How can a small protein grip a surface that mixes greasy patches with positive charge? This site, on a histidine kinase from Oscillatoriales, consists mainly of a helix with exposed hydrophobic side chains and a proline-rich loop, both bordered by basic residues. A binder must cover the nonpolar parts without stranding charges or backbone groups away from water.

The target, possibly a single domain of the kinase: MALILIVDDALISRTVIRKILKANAHQTVEATNGTEALEMIHLHQPDCILLDLLIPDPNGLEILKILQKQKSTIPVIVITADTQETARQKCLNFGAKAILYKPPKPEKLTTLIDQNILEKKETIL

The starting design, a 72-residue minibinder: SAAERLVRRLPREFREYMAEFREQVRALAGRFDTPEGRAEFEEYRQFVLDIIFEEFREPIEEYLREHGLLNQ

The two are predicted to dock like this:
């Protein structure tokens, strides 16, 4: 069980992701724009961030840059509709742990989240 | 009302979400209108519909009641 921040401005997308995560015993908090996302990260210190790139400013790439500059250790999984390789490379260069293409399949999403949360806890020991 | 505003935006947002998924099936599968792609789309569409009606049942029922379509 972990606290997951969902950053996405689309109501249905957030709802689907929230439902998938709660069915897998995770708790969620949500943000609909970049400013709200940064506030929620600061306030809640989530165990993982699911980040849509195409959100109101600061956009998802700017959030990645901010977290990298702050040396955040929270794993970020990007969920995007942009299939271009240049977008993928930018996300990885700015520290994203993985990229899933929208809409995410439930099994792939939950597996990836659980793997990244487990690896973080093992490293802390 | 808050319920009315929420319920009125659901059809558009559902259409936009499913259009995005249709495009992803097309782009990732490399084919259009295959039997496998159509089956995957329909399965996911029903999955999303079930979530919407489960998650938003209360505002949907309130909207229907406000408009005389639900008496109980």
């Amino acid at each position: 069980m972990a606290l997951i921040l969902i950053v996405d401005d689309a109501l249905i997308s957030r709802t689907v992701i929230r439902k998938i995560l709660k069915a897998n015993a995770h708790q969620t908090v949500e943000a609909t724009n970049g400013t709200e996302a940064l506030e929620m990260i600061h306030l809640h210190q989530p165990d993982c961030i699911l980040l849509d790139l195409l959100i109101p400013d600061p956009n998802g790439l700017e959030i990645l840059k901010i977290l990298q500059k702050q040396k955040s250790t929270i794993p970020v999984i990007v969920i995007t509709a942009d299939t271009q390789e240049t977008a993928r490379q930018k996300c990885l260069n700015f520290g994203a742990k993985a990229i899933l293409y929208k809409p995410p399949k439930p099994e792939k999403l939950t597996t990836l989240i659980d793997q990244n949360i487990l690896e973080k806890k093992e490293t802390i020991l | 009302s808050a319920a009315e505003r929420l319920v009125r935006r659901l059809p558009r947002e559902f259409r936009e979400y499913m259009a995005e998924f249709r495009e992803q099936v097309r782009a990732l599968a490399g084919r259009f209108d295959t039997p496998e792609g159509r089956a995957e789309f329909e399965e996911y569409r029903q999955f999303v519909l079930d979530i919407i009606f489960e998650e938003f049942r209360e505002p949907i029922e309130e909207y229907l009641r406000e408009h005389g379509l639900l008496n109980q």

The binder meets the site with two helices. All structures and changes in binding described here come from computation, with no laboratory measurement. Each candidate is made from the best design so far, called the parent sequence, and compared with it. Edits always refer to the binder.

What happens with E55L, which replaces a second-helix glutamate that rests against the target's Thr15 and forms a salt bridge with its Arg18?

Result: The candidate ranks lower and is set aside. Leucine only grazes target Thr15 and Lys19, and the binder shifts, taking its Tyr17 and Phe21 off target Pro103. The lost salt bridge may help hold the binder in register.

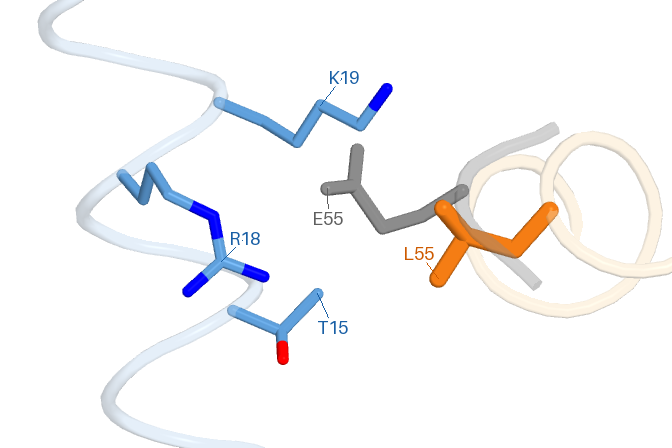
E55L beside target Thr15, Arg18 and Lys19, with the old side chain gray, the new one orange and target residues blue. Dashes in these pictures mark polar contacts in a single prediction; the text follows the consensus of the predictions, so the two can differ.

What does L28E do, at a first-helix leucine that has no consistent contact with the target?

Result: Predicted affinity increases, and this becomes the parent sequence. Glu28 forms salt bridges with target Lys105 and Lys108, so the gain probably comes from bringing a negative charge within reach of these lysines.

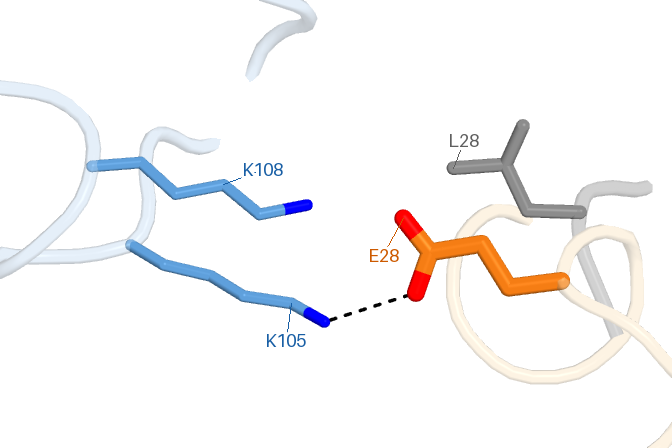
L28E with target Lys105 and Lys108.

How does E20L/E40G/E55D fare? In the binder, Glu20 touches target Pro103, Glu40 pairs with Lys105, and Glu55 meets Thr15 while pairing with Arg18 and Lys19.

Result: Predicted binding is far weaker. Asp55 keeps its salt bridges and Leu20 moves to target Ala81 and Lys102, but Gly40 loses Lys105. That loss and glycine's poor helix propensity are plausible causes, though the edits cannot be separated.

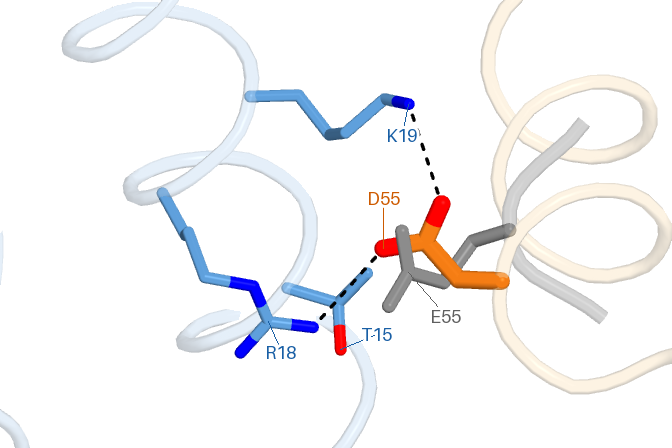
E55D with target Thr15, Arg18 and Lys19.

What if E13R reverses the charge of a first-helix residue lying against target Ile12?

Result: The edit is predicted to weaken binding. Arg13 touches target Leu11 and Ile12, but binder Arg9 and Leu10 lose their respective contacts with them. A positive charge may be unwelcome near the start of this basic target helix.

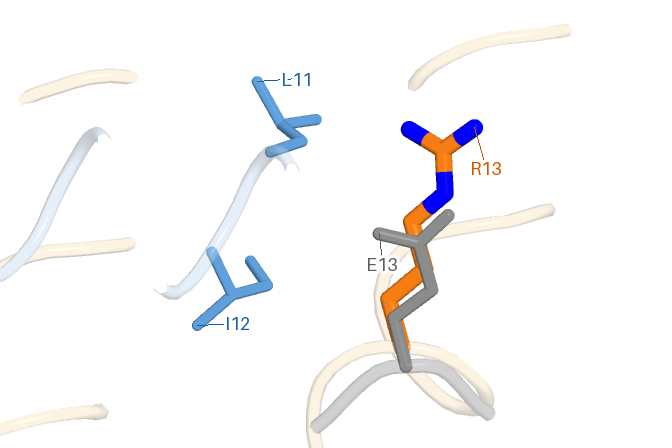
E13R with target Leu11 and Ile12.

What comes of P11V/E20Q/R31G? Binder Glu20 touches target Pro103, while Pro11 in the first helix and Arg31 in a loop have no steady partner on the target.

Result: This candidate ranks far higher, and all three edits enter the parent sequence. Gln20 stays on target Pro103, and Val11 and Gly31 remain outside the interface. Binder Leu10 now reaches target Leu11, and Arg9 hydrogen-bonds to the backbone of target Asp9, despite nearing the like-charged Arg14. Removing a proline may let the helix settle better, but no edit can be credited alone.

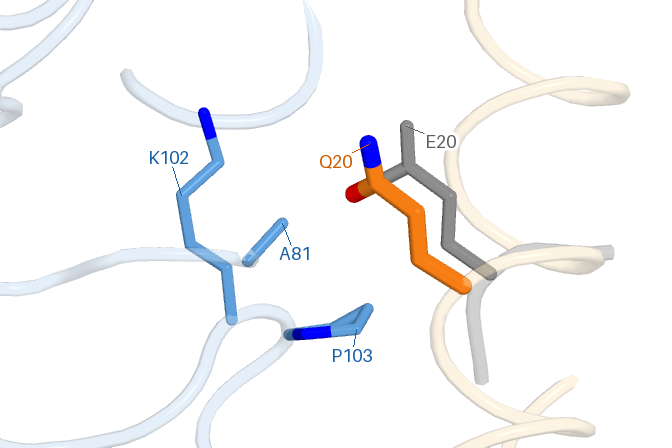
E20Q with target Ala81, Lys102 and Pro103.

What is the effect of E54I, at a second-helix glutamate that pairs with target Lys19?

Result: Predicted affinity is about the same, so the parent sequence stays. Ile54 makes no lasting target contact, while binder Glu55 lies more closely against Lys19. That neighbouring acid may make the lost bridge dispensable.

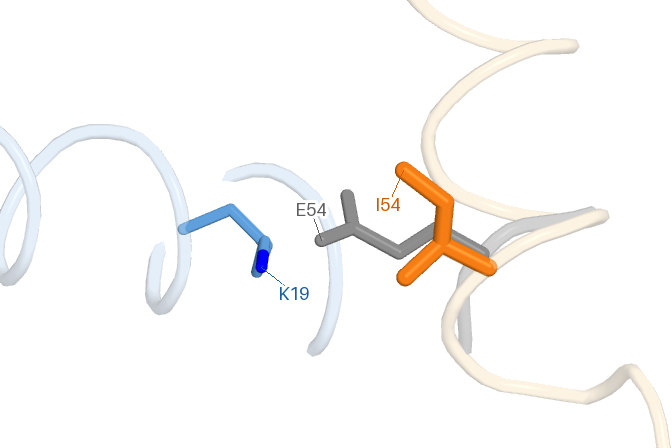
E54I with target Lys19.

What follows when F21Y adds a hydroxyl to a first-helix ring resting on target Pro103 and Lys105?

Result: The ranking hardly moves, and the edit is not kept. Tyrosine touches the same residues, suggesting that the ring does the work.

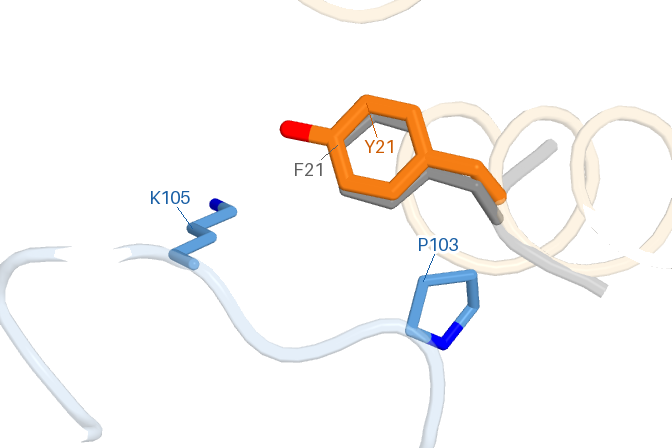
F21Y with target Pro103 and Lys105.

And F14L, where a first-helix phenylalanine lightly brushes target Ile12?

Result: Predicted binding is essentially unchanged, and Phe14 stays. Leucine sits more firmly against Ile12, but other binder residues already surround that side chain, perhaps leaving little to gain.

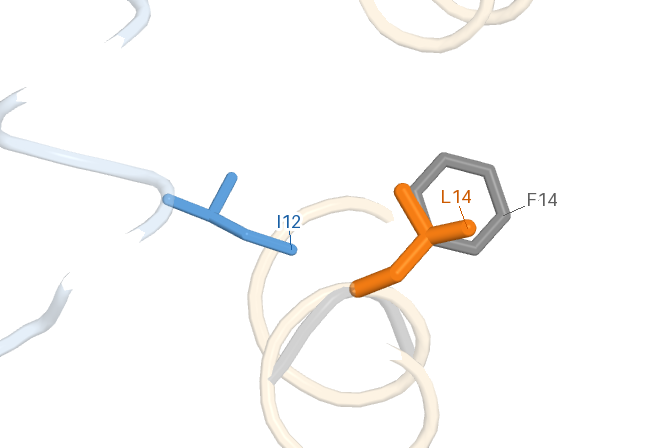
F14L with target Ile12.

What does Y17R do to a first-helix tyrosine that spans target Ile12, Ser13, Val16 and Pro103?

Result: It is predicted to diminish binding. Arginine retains only Pro103, and binder Gln20 and Tyr44 each lose a contact with the target loop. The broad ring seems better suited than a flexible, charged chain to filling the space between helix and loop.

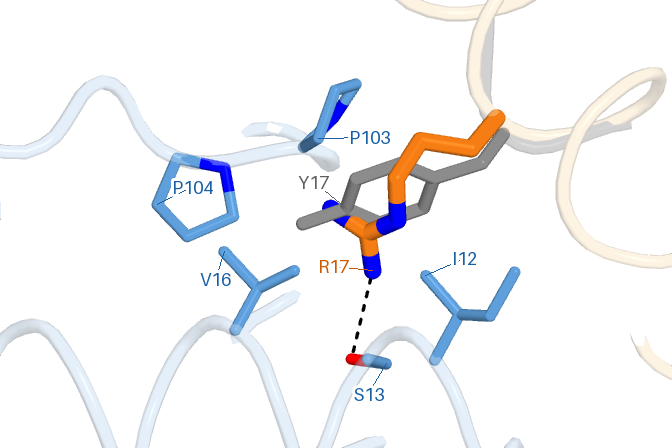
Y17R with target Ile12, Ser13, Val16, Pro103 and Pro104.

What about Y44R, at a second-helix tyrosine that leans on target Pro103 and hydrogen-bonds to the backbone of Pro104?

Result: Predicted affinity decreases. Arginine merely skims the target from Pro103 to Pro106, and the hydrogen bond disappears. Aromatic rings stack well against proline, which probably favors tyrosine here.

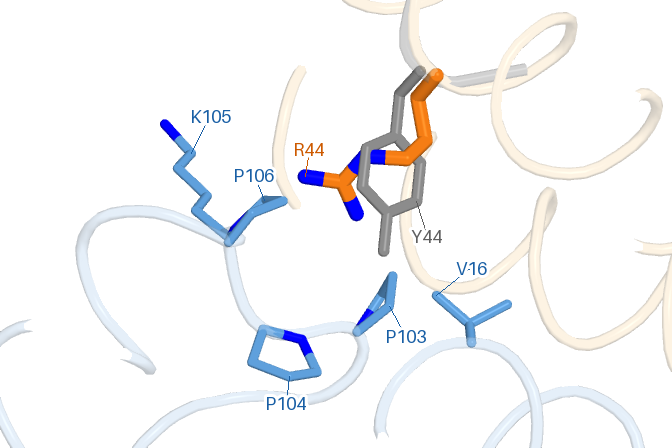
Y44R with target Val16, Pro103, Pro104, Lys105 and Pro106.

How does E13S fare? In the current parent sequence, Glu13 touches target Ala10, Leu11 and Ile12 and hydrogen-bonds to the backbone of the latter two.

Result: The candidate ranks lower. Serine touches only Ile12 and makes neither bond, and binder Arg9 loses its bond to target Asp9. Glutamate likely has the reach and charge to cap the backbone NH groups at the start of the target helix, a combination that serine and arginine both lack.

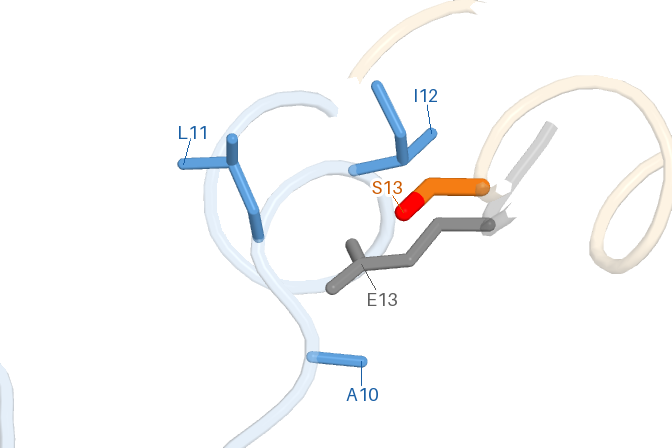
E13S with target Ala10, Leu11 and Ile12.

What happens when L10I reshapes a first-helix side chain touching target Leu11 and Ile12?

Result: Predicted binding holds about level, and Leu10 is retained. Isoleucine keeps Ile12 but gives up Leu11, so that contact appears to matter little by itself.

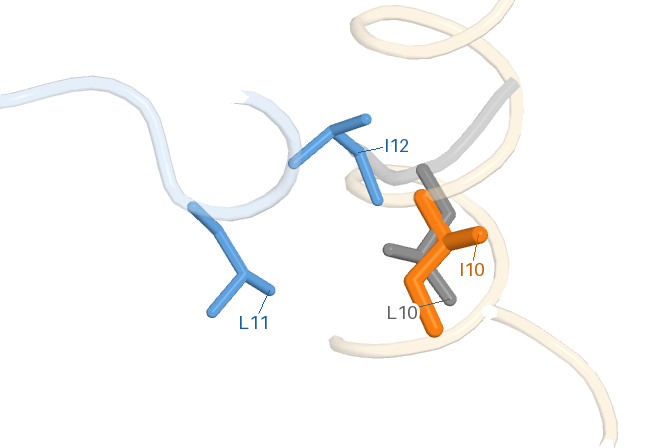
L10I with target Leu11 and Ile12.

What if I52V shortens a second-helix residue that sits against target Ile12?

Result: The candidate ranks about the same and is not adopted. Valine still reaches Ile12, and binder Phe14 closes in on it, possibly making up for the missing carbon.

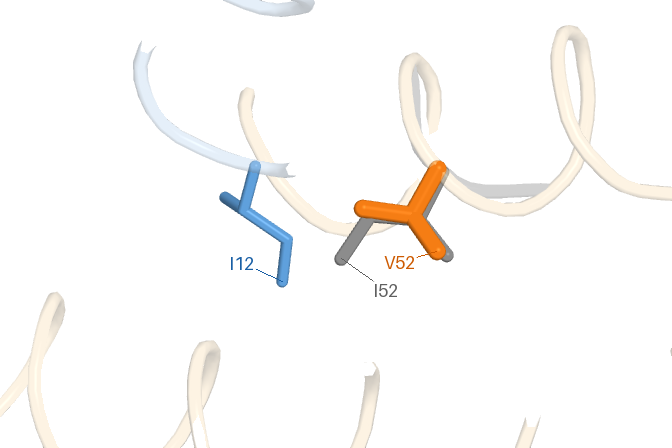
I52V with target Ile12.

How does L6E/F14A/I52V compare? Binder Leu6 and Phe14 brush target Leu11 and Ile12 respectively, and Ile52 rests on Ile12.

Result: Predicted affinity decreases sharply. Glu6 has no steady target contact, Ala14 and Val52 only graze Ile12, and binder Arg9 and Leu10 lose their holds on target Asp9 and Leu11. Since I52V alone is tolerated, the other edits or the combination are implicated, perhaps through thinning of the hydrophobic cluster.

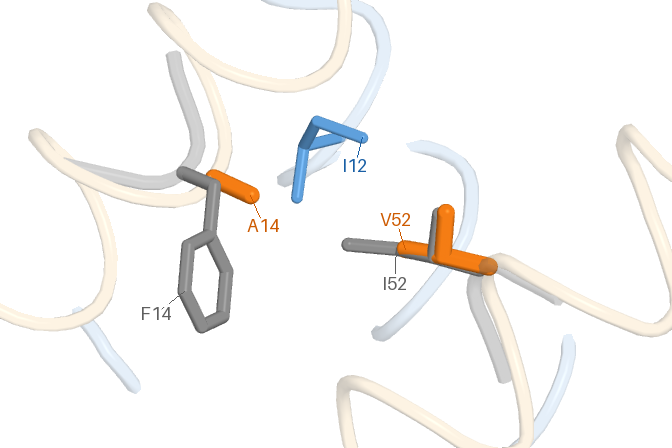
I52V and F14A with target Ile12.

What comes of Y17H/Q24R/E28L in the first helix? Tyr17 spans the target's helix and loop, Gln24 hydrogen-bonds to the backbone of target Lys102 and Pro103, and Glu28 pairs with target Lys105.

Result: Predicted binding is weaker. His17 loses target Val16 and Leu28 loses the salt bridge. Arg24 bonds to the backbone of target Tyr101 and Pro103 but sits near Lys105. A more positive surface facing that lysine may hurt, though each edit's share is unknown.

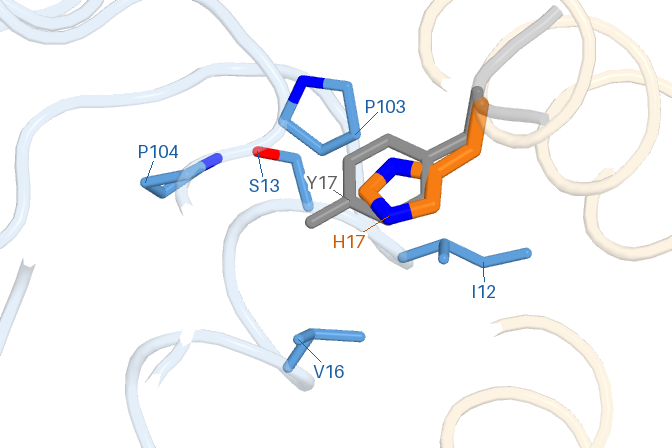
Y17H with target Ile12, Ser13, Val16, Pro103 and Pro104.

What does V48L do, enlarging a second-helix residue in contact with target Val16?

Result: It ranks lower. Leucine makes only glancing contact with target Ile12 and Val16, and binder Tyr17 leaves Val16 as Phe47 moves onto it. The space seems to fit the compact valine better.

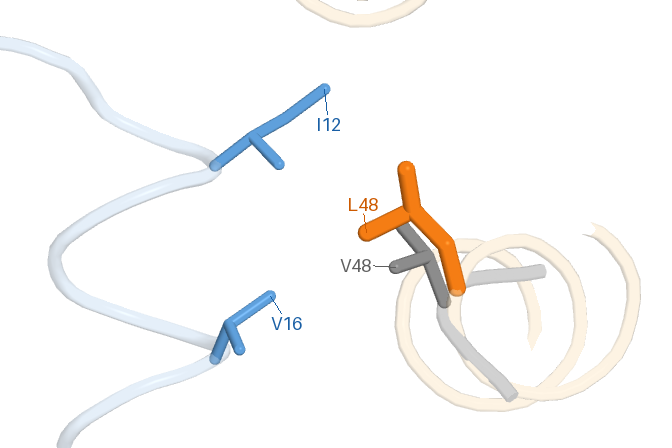
V48L with target Ile12 and Val16.

And Q24H, at the glutamine that hydrogen-bonds to the backbone of target Lys102 and Pro103?

Result: The edit is predicted to weaken binding. Histidine preserves those bonds and adds packing against target Tyr101, Lys102 and Pro103, so the contacts do not explain the drop.

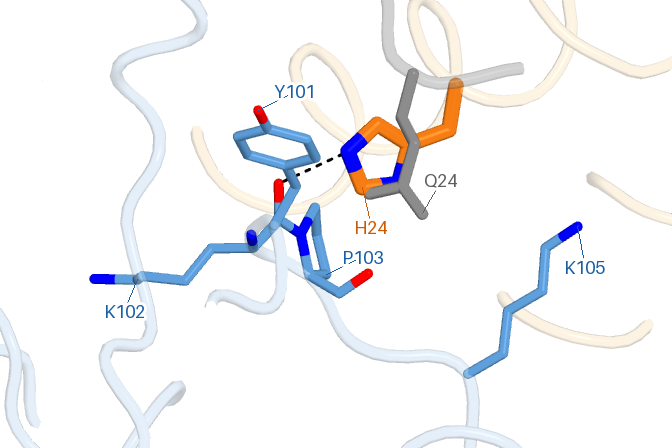
Q24H with target Tyr101, Lys102, Pro103 and Lys105.

What is the effect of Y44F/I52M/F56M in the second helix? Tyr44 engages target Pro103 and the Pro104 backbone, while Ile52 and Phe56 touch target Ile12 and Leu11 respectively.

Result: This candidate ranks far lower. Phe44 keeps Pro103 but cannot form the hydrogen bond, Met52 keeps Ile12, and Met56 leaves Leu11. Binder Phe47 also loses target Pro106. The missing hydroxyl and reduced cover of Leu11 could both contribute.

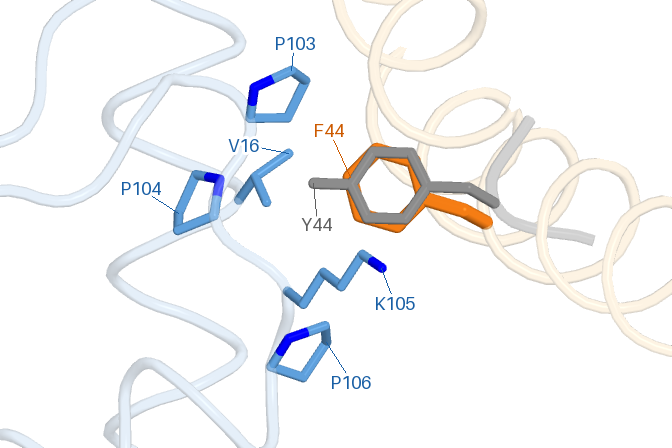
Y44F with target Val16, Pro103, Pro104, Lys105 and Pro106.

How does R9M/Q24M/Y44E fare? All three original residues hydrogen-bond to target backbone: Arg9 at Asp9, Gln24 at Lys102 and Pro103, and Tyr44 at Pro104.

Result: The edits are predicted to diminish binding greatly. Met9 touches target Leu11, Met24 touches Lys105, and Glu44 has no stable contact. Losing those hydrogen bonds together is a likely cause, though no single edit is isolated.

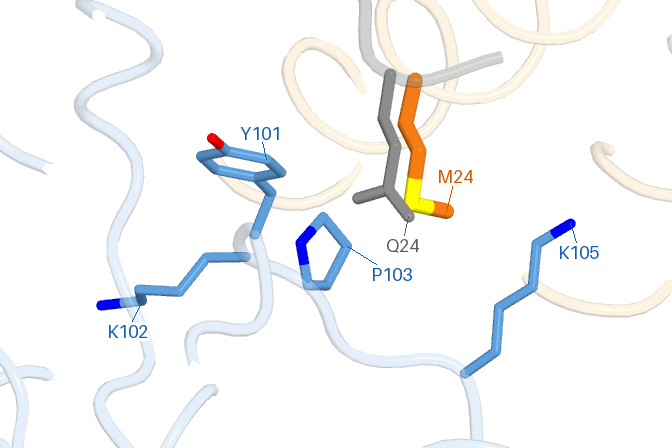
Q24M with target Tyr101, Lys102, Pro103 and Lys105.

The best design overall carries P11V/E20Q/L28E/R31G. It ranks far higher than the starting design, and its interface is predicted with confidence.

Its sequence: SAAERLVRRLVREFREYMAQFREQVRAEAGGFDTPEGRAEFEEYRQFVLDIIFEEFREPIEEYLREHGLLNQ

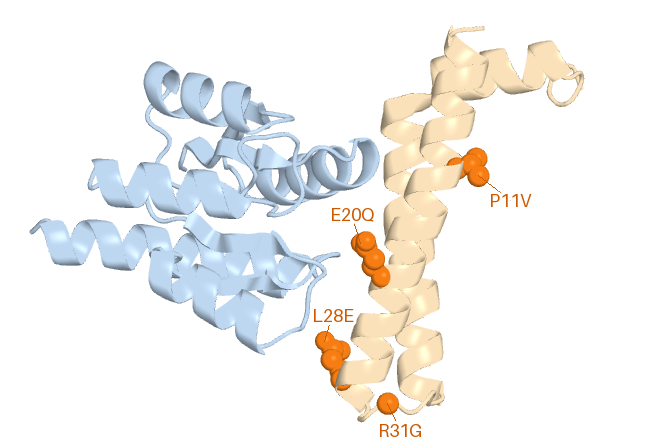
The whole final complex, with the target pale blue, the binder pale orange and side chains that differ from the start as orange spheres.

What, then, does this target want from a binder?

Along the target's helix, the predictions favor hydrophobic cover for Leu11, Ile12 and Val16, supplied by binder Leu10, Ile51, Ile52, Phe56 and a compact Val48. Binder Glu13 bonds to the backbone at the start of that helix, and Tyr17 reaches across to the loop. There, the predictions favor aromatic rings at binder positions 21 and 44 against target Pro103, with Gln24 and Tyr44 bonding to the backbone. Acids complete the interface: binder Glu28 and Glu40 face target Lys105, and Glu55 faces Arg18 and Lys19. Binder Val11, Gln20 and Gly31 are favored as a set.

Conservative single edits at binder positions 10, 14, 21 and 52 are tolerated, as is isoleucine at 54. The predictions argue against arginine at 13, 17 or 44, serine at 13, histidine at 24, and leucine at 48 or 55. They also disfavor combinations that thin the hydrophobic cluster, remove an acid facing target Lys105 or give up hydrogen bonds to the target's backbone.